# Reshaping a nanobody against a phosphotransferase IIB component

The target is an enzyme IIB component of the phosphotransferase system from Bacillota.

Target sequence: MSIVFSRIDDRLIHGQVVTTWANMHRIEQIIILNDKVAGDKTQKNILKMSAPQGIKVQAFPVEKFGEIIKKNEITRRTMLLFTTSVDVLRAVDAGIPIDALNIGGMRFQEGRQRLSKALAVTEEEKQAFQKLLDGGLNITIQMVPNDEKVNLKEVIQ

Starting nanobody: EVQLVESGGGLVQPGGSLRLSCAASGRTSSIYYMAWYRQAPGKGRELVAGILHTGKTGYADSVKGRFTISRDNAKNTLYLQMNSLRPEDTAVYYCVAVLPPDGSLDIFFPNPSEYWGQGTLVTVSS

The site combines a target helix bearing Gln43, Ile46 and Met49 with charged loops bearing Asp10, Arg11 and Arg107. The binder's CDR1 and CDR2 loops meet the helix, while CDR3 spans both parts. Numbering is sequential along each chain. All structures and outcomes here are computed, not measured.

## Asp106Tyr and Phe108Trp

How would these substitutions change the interaction? They are predicted to leave it much the same. Binder Tyr106 rests against target Arg11, but Trp108 gives up phenylalanine's packing against target Gln43, Ile46 and Leu47. Gain and loss may cancel, and the starting design stays.

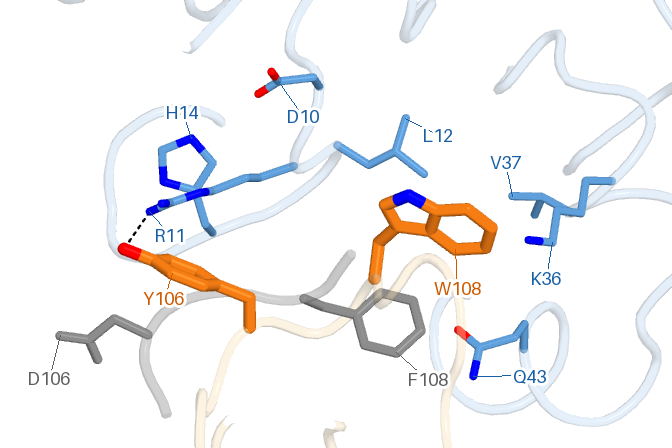
Phe108Trp and Asp106Tyr near target Arg11, Leu12 and Gln43, with old side chains gray, new ones orange and target residues blue. In every panel, a dashed line is a polar contact in that particular model; the discussion ignores those that don't recur across predictions.

## Ile107Leu

With Ile107Leu, would the complex be more or less stable? About equally stable, by prediction. The side chain trades target Arg11 for Ile13 and His14 while keeping its size and hydrophobicity. The substitution is not kept.

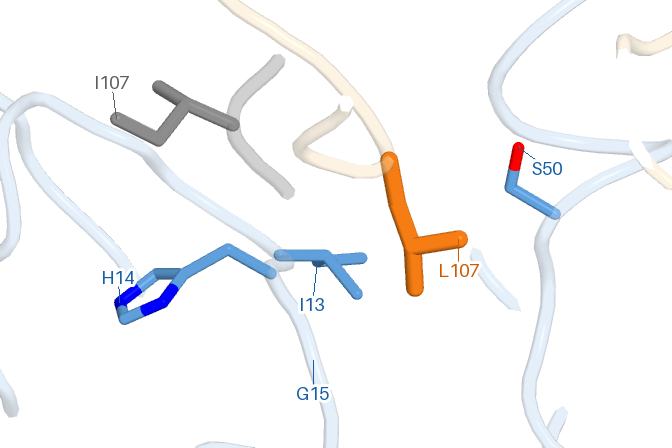
Ile107Leu near target Ile13 and His14, with the old binder overlaid on the new pose.

## Phe109Tyr and Ser113Glu

How does this pair alter recognition of the target? Predicted recognition improves, making this the best design so far. The contacts at these positions do not explain why. Binder Phe109 lies against target Arg11 and Arg107, whereas Tyr109 only grazes Arg11 and Gln43, and neither residue at binder position 113 makes lasting contact.

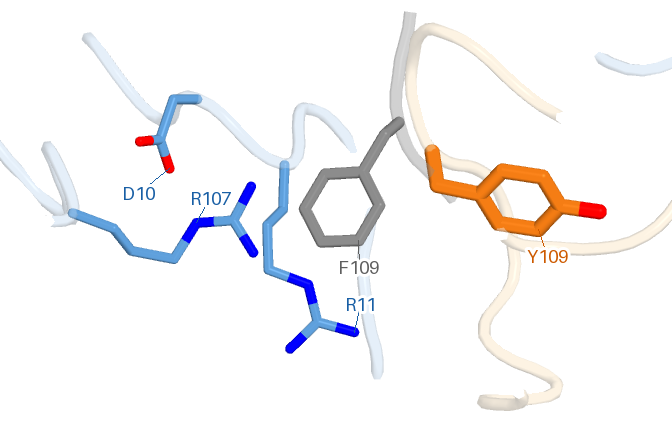
Phe109Tyr near target Asp10, Arg11 and Arg107.

## Tyr32Ser and Asp106Asn

Do these substitutions strengthen binding? No, predicted binding weakens, and the binder cannot be placed reliably. In the best design so far, binder Tyr32 covers target Ile46, and binder Asp106 forms a salt bridge with target Arg11. Losing the ring may matter, but its effect cannot be separated from that of the asparagine.

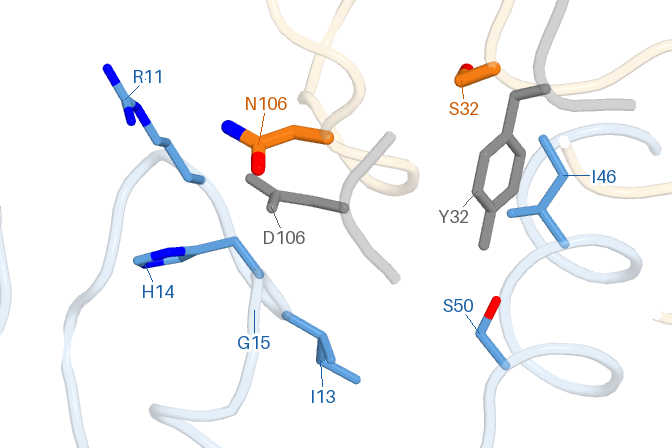
Asp106Asn and Tyr32Ser near target Arg11, His14 and Ile46.

## Leu52Asp

How does Leu52Asp rate as a modification? Very harmful to predicted binding, with no dependable pose. Binder Leu52 sits against target Met49. Aspartate probably fails because it offers a charge that prefers water to a nonpolar partner.

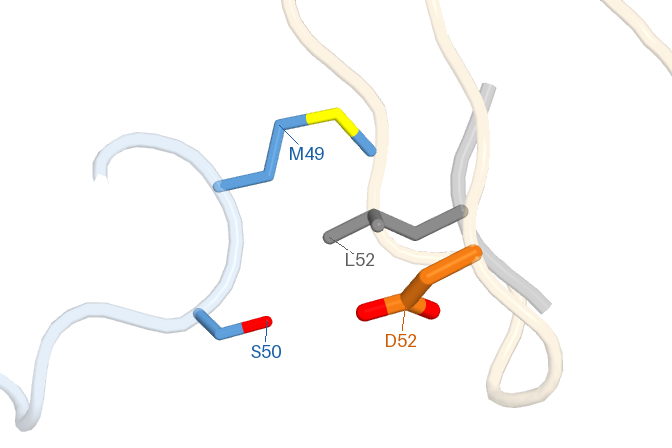
Leu52Asp near target Met49 and Ser50.

## Leu52Asn, Lys56Asp and Ile107Val

In which direction does this trio push binding? Sharply downward in the prediction, leaving the pose uncertain. Beforehand, binder Leu52 and Lys56 both touch target Met49, the lysine also hydrogen-bonding to its backbone, while binder Ile107 meets target Ile13 and Ser50. Uncovering Met49 is again plausible, though no substitution is isolated.

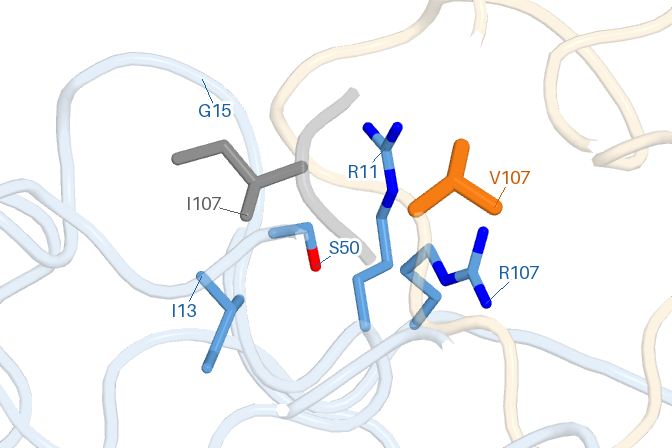
Ile107Val near target Ile13 and Ser50, overlaid on the earlier design's pose.

## Asp102Trp

How would Asp102Trp change the interaction? It would be expected to weaken it. Binder Asp102 only brushes target Arg11, and the new design has no reliable placement, so the contacts offer little explanation. The bulky ring might disturb the shape of CDR3.

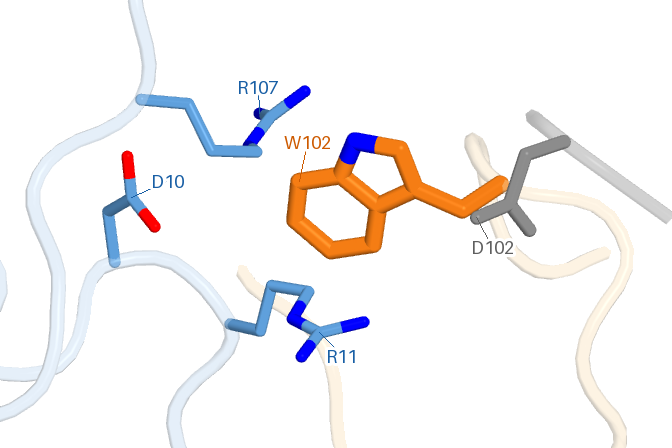
Asp102Trp near target Asp10, Arg11 and Arg107.

## Tyr32Glu, Thr57Pro and Phe108Leu

Would these make the complex more or less stable? Much less stable, as modelled, with no clear pose. Binder Tyr32 and Phe108 both contact target Ile46, so two rings leave that hydrophobic patch. Binder Thr57 hardly reaches target Met49, but proline could distort CDR2. Any of the three may contribute.

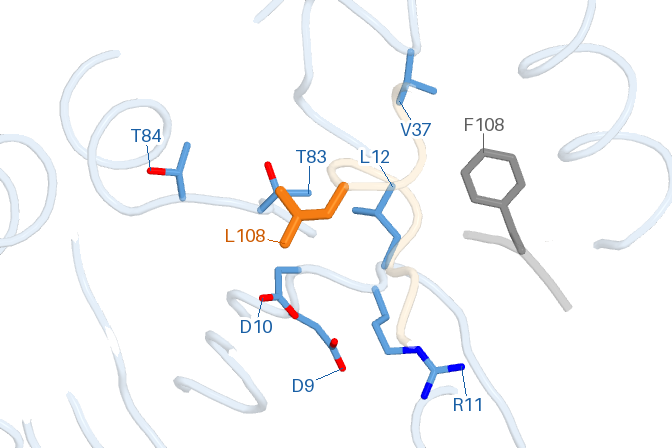
Phe108Leu near target Arg11, Leu12 and Val37, overlaid on the earlier design's pose.

## Tyr33Phe, Thr57Ile and Phe108Tyr

What do these substitutions do to recognition? Predicted recognition worsens, and the new contacts are uncertain. Binder Tyr33, which lies across target Thr42, Ile46 and Met49, loses a hydroxyl. Binder Phe108, among target Leu12, Ile46 and Leu47, gains one. With position 57 changing too, the cause remains open.

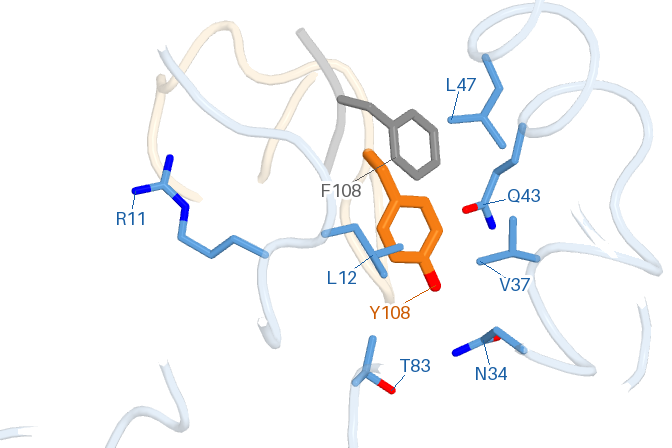
Phe108Tyr near target Leu12, Gln43 and Leu47, overlaid on the earlier design's pose.

## Gly50Lys and Pro110Asp

Does this pair strengthen binding? No, computed binding is far weaker, without a trustworthy pose. Binder Gly50 skims target Met49, and binder Pro110 rests on target Arg11 and Leu12. Lysine may crowd the methionine, while aspartate may cost CDR3 both packing and rigidity.

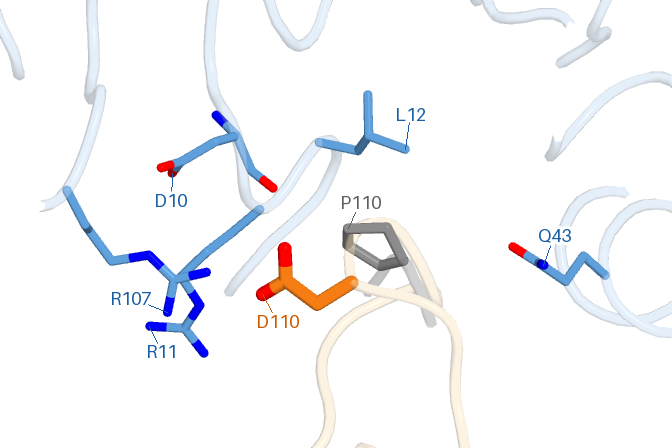
Pro110Asp near target Asp10, Arg11 and Leu12, overlaid on the earlier design's pose.

## Asp102Thr, Asp106Ser and Phe108Met

How does this combination rate? Most likely neutral for predicted binding, so it is set aside. The binder shifts, and its Ser106 replaces the salt bridge to target Arg11 with packing there and a hydrogen bond to target Arg107. Binder Met108 loses the ring's packing but makes a backbone hydrogen bond to target Gln43. The new arrangement seems to compensate.

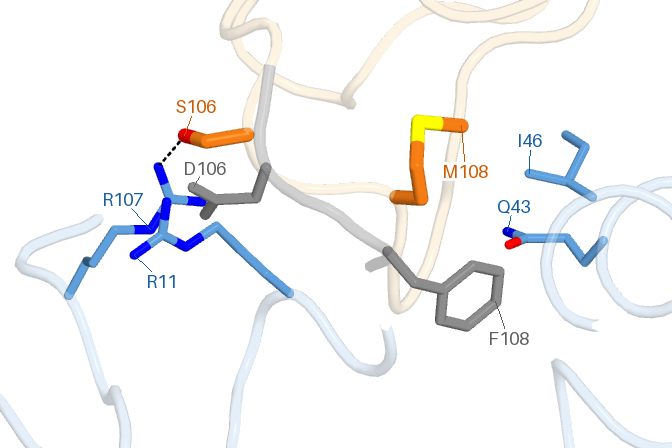
Phe108Met and Asp106Ser near target Arg11, Gln43 and Arg107, with the old binder overlaid on the new pose.

## Thr57Ile

Which way does Thr57Ile alone push binding? Predicted binding stays put, and threonine is retained. Either side chain only grazes target Met49. The salt bridge from binder Asp106 to target Arg11 disappears at no evident cost, suggesting that it contributes little.

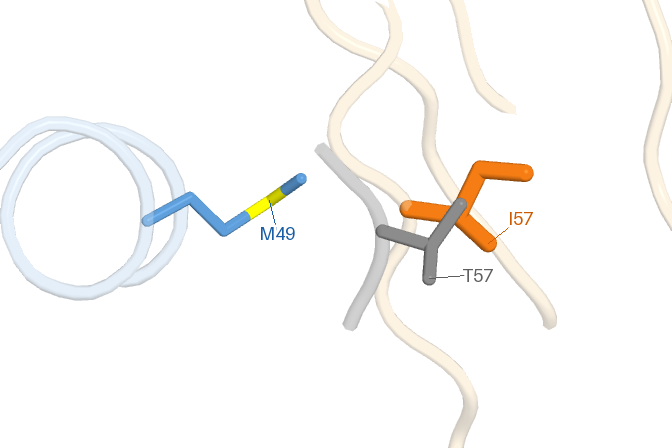
Thr57Ile beside target Met49.

## Phe108Tyr, Pro112Val and Glu114Ile

How would these three change the interaction? They are predicted to strengthen it greatly, and all enter the best design so far.

The ring at binder position 108 leaves the helix for target Asp10, Arg11 and Arg107, polar surroundings that can suit tyrosine. Binder Val112 keeps proline's contact with target Gln43. Glu114Ile removes a negative charge near target Asp40 and adds packing against target Thr42. Binder Tyr109 also gains a backbone hydrogen bond with target Asp10, while framework Tyr37 and Arg45 bond to target Asn45 and Lys41, respectively.

Reduced repulsion and a reseated CDR3 may both help. No substitution earns sole credit, especially as Phe108Tyr also appears in an earlier, poorer design.

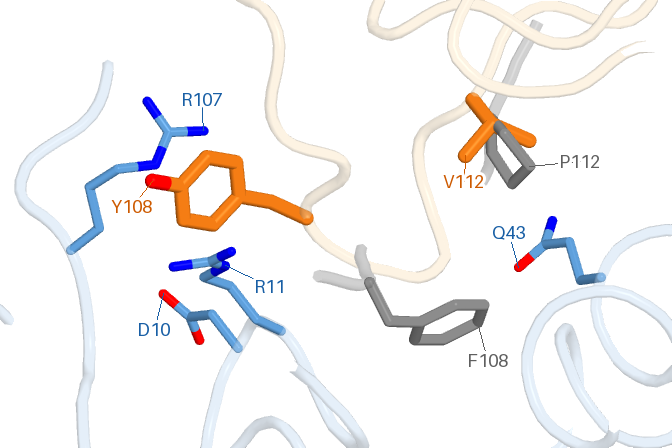
Phe108Tyr and Pro112Val near target Asp10, Arg11, Gln43 and Arg107, with the old binder overlaid on the new pose.

## Asp106Val

With Asp106Val, would the complex be more or less stable? More stable, by prediction, so valine is carried forward. It gives up the salt bridge to target Arg11 but still lies against that residue. Binder Val98 gains contact with target Thr42 as binder Tyr37 and Ile114 lose theirs. Perhaps valine covers the arginine's hydrocarbon stem without the cost of stripping water from a carboxylate.

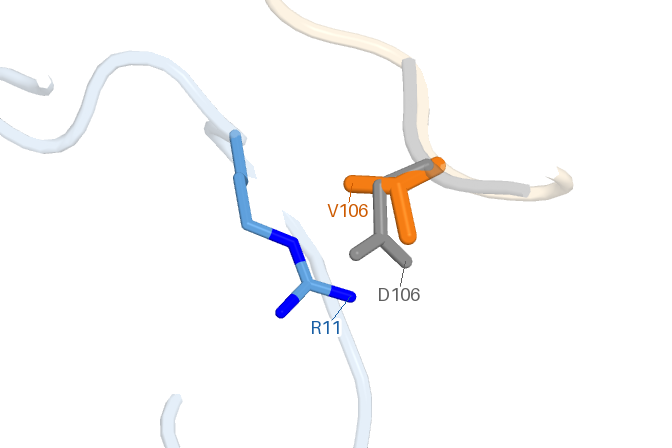
Asp106Val beside target Arg11.

## Val106Leu and Tyr108Asp

How does this pair alter recognition? Modelled recognition worsens greatly. Binder Leu106 preserves the contact with target Arg11. Binder Asp108 gains a salt bridge to target Arg107 and a hydrogen bond to target Gln109, but loses Arg11 and sits near the target's negative Asp10. Repulsion and the missing ring may outweigh the new bonds, though leucine could contribute.

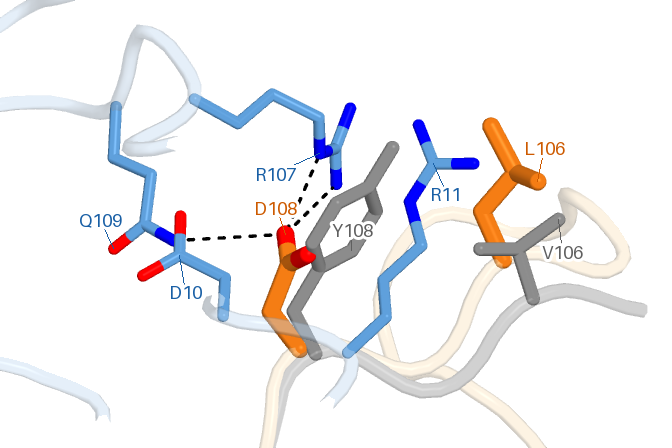
Tyr108Asp and Val106Leu near target Asp10, Arg11, Arg107 and Gln109.

## Val112Thr

Does Val112Thr strengthen binding? No, predicted binding stays about the same, and valine remains. The similarly shaped threonine keeps the packing against target Gln43 and adds a hydrogen bond, which may merely replace one to water.

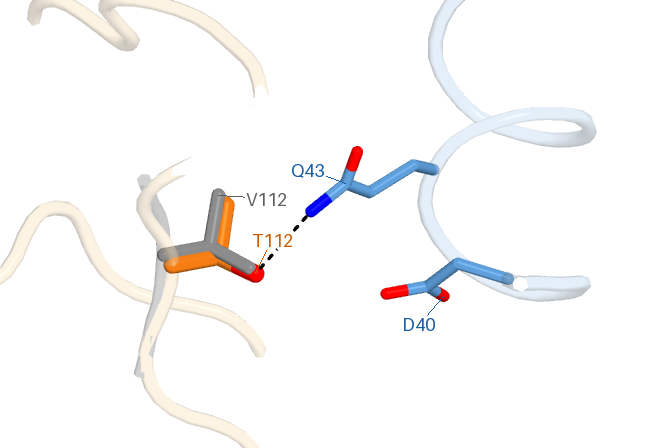
Val112Thr near target Asp40 and Gln43.

## Tyr33Phe, His53Ser and Val106Ile

How do these substitutions rate? Most likely harmful to predicted binding. Binder Phe33 keeps target Ile46 and Met49 and adds Thr42, binder Ile106 still meets target Arg11, and position 53 has no steady contact either way. Elsewhere, binder Tyr109 loses target Val37, and contacts around target Thr42 reshuffle. These mixed changes do not clearly explain the decline.

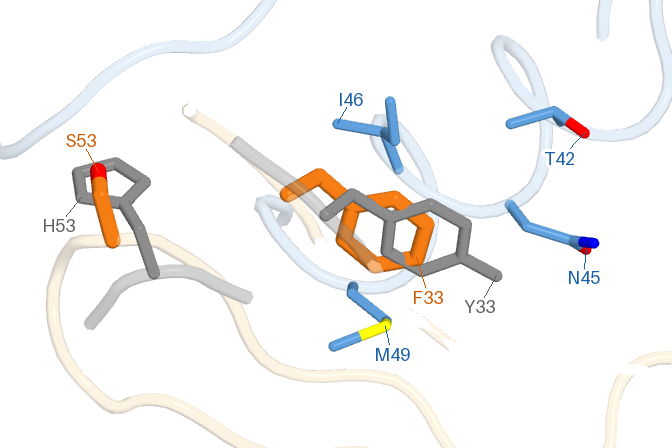
Tyr33Phe and His53Ser with target Thr42, Asn45, Ile46 and Met49.

## What this target wants from a binder

The best design overall carries Asp106Val, Phe108Tyr, Phe109Tyr, Pro112Val, Ser113Glu and Glu114Ile. It is predicted to bind far better than the start, with a confidently modelled interface.

Final sequence: EVQLVESGGGLVQPGGSLRLSCAASGRTSSIYYMAWYRQAPGKGRELVAGILHTGKTGYADSVKGRFTISRDNAKNTLYLQMNSLRPEDTAVYYCVAVLPPDGSLVIYYPNVEIYWGQGTLVTVSS

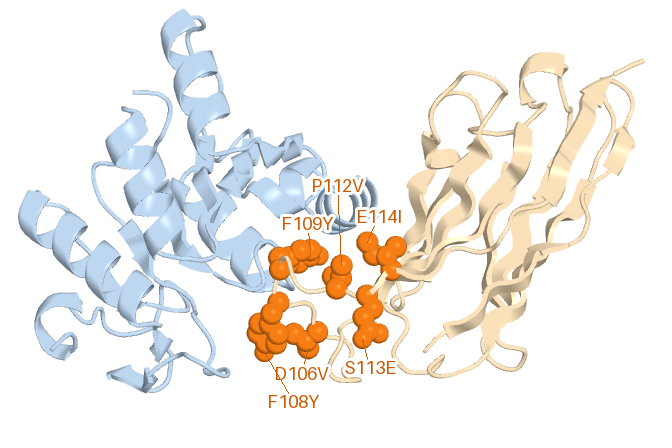
The final complex, with the target pale blue, the binder pale orange and side chains that differ from the start as orange spheres.

Along the helix, the predictions favor aromatic and hydrophobic cover: binder Tyr32, Tyr33 and Val98 over target Ile46, and binder Tyr33 and Leu52 over target Met49, whose backbone bonds to binder Lys56.

In CDR3, they favor valine at 106 against target Arg11, tyrosine at 108 against target Asp10, Arg11 and Arg107, and tyrosine at 109 bridging loop and helix. Binder Pro110 and a compact valine or threonine at 112 meet target Gln43, and an uncharged residue at 114 appears preferable near target Asp40.

The clearest thing to avoid is aspartate at binder position 52. Designs with several substitutions also caution against a negative charge at 108, removing the ring at 32, and placing charges at 50 and 110. An extra salt bridge or hydrogen bond does not by itself ensure better predicted binding.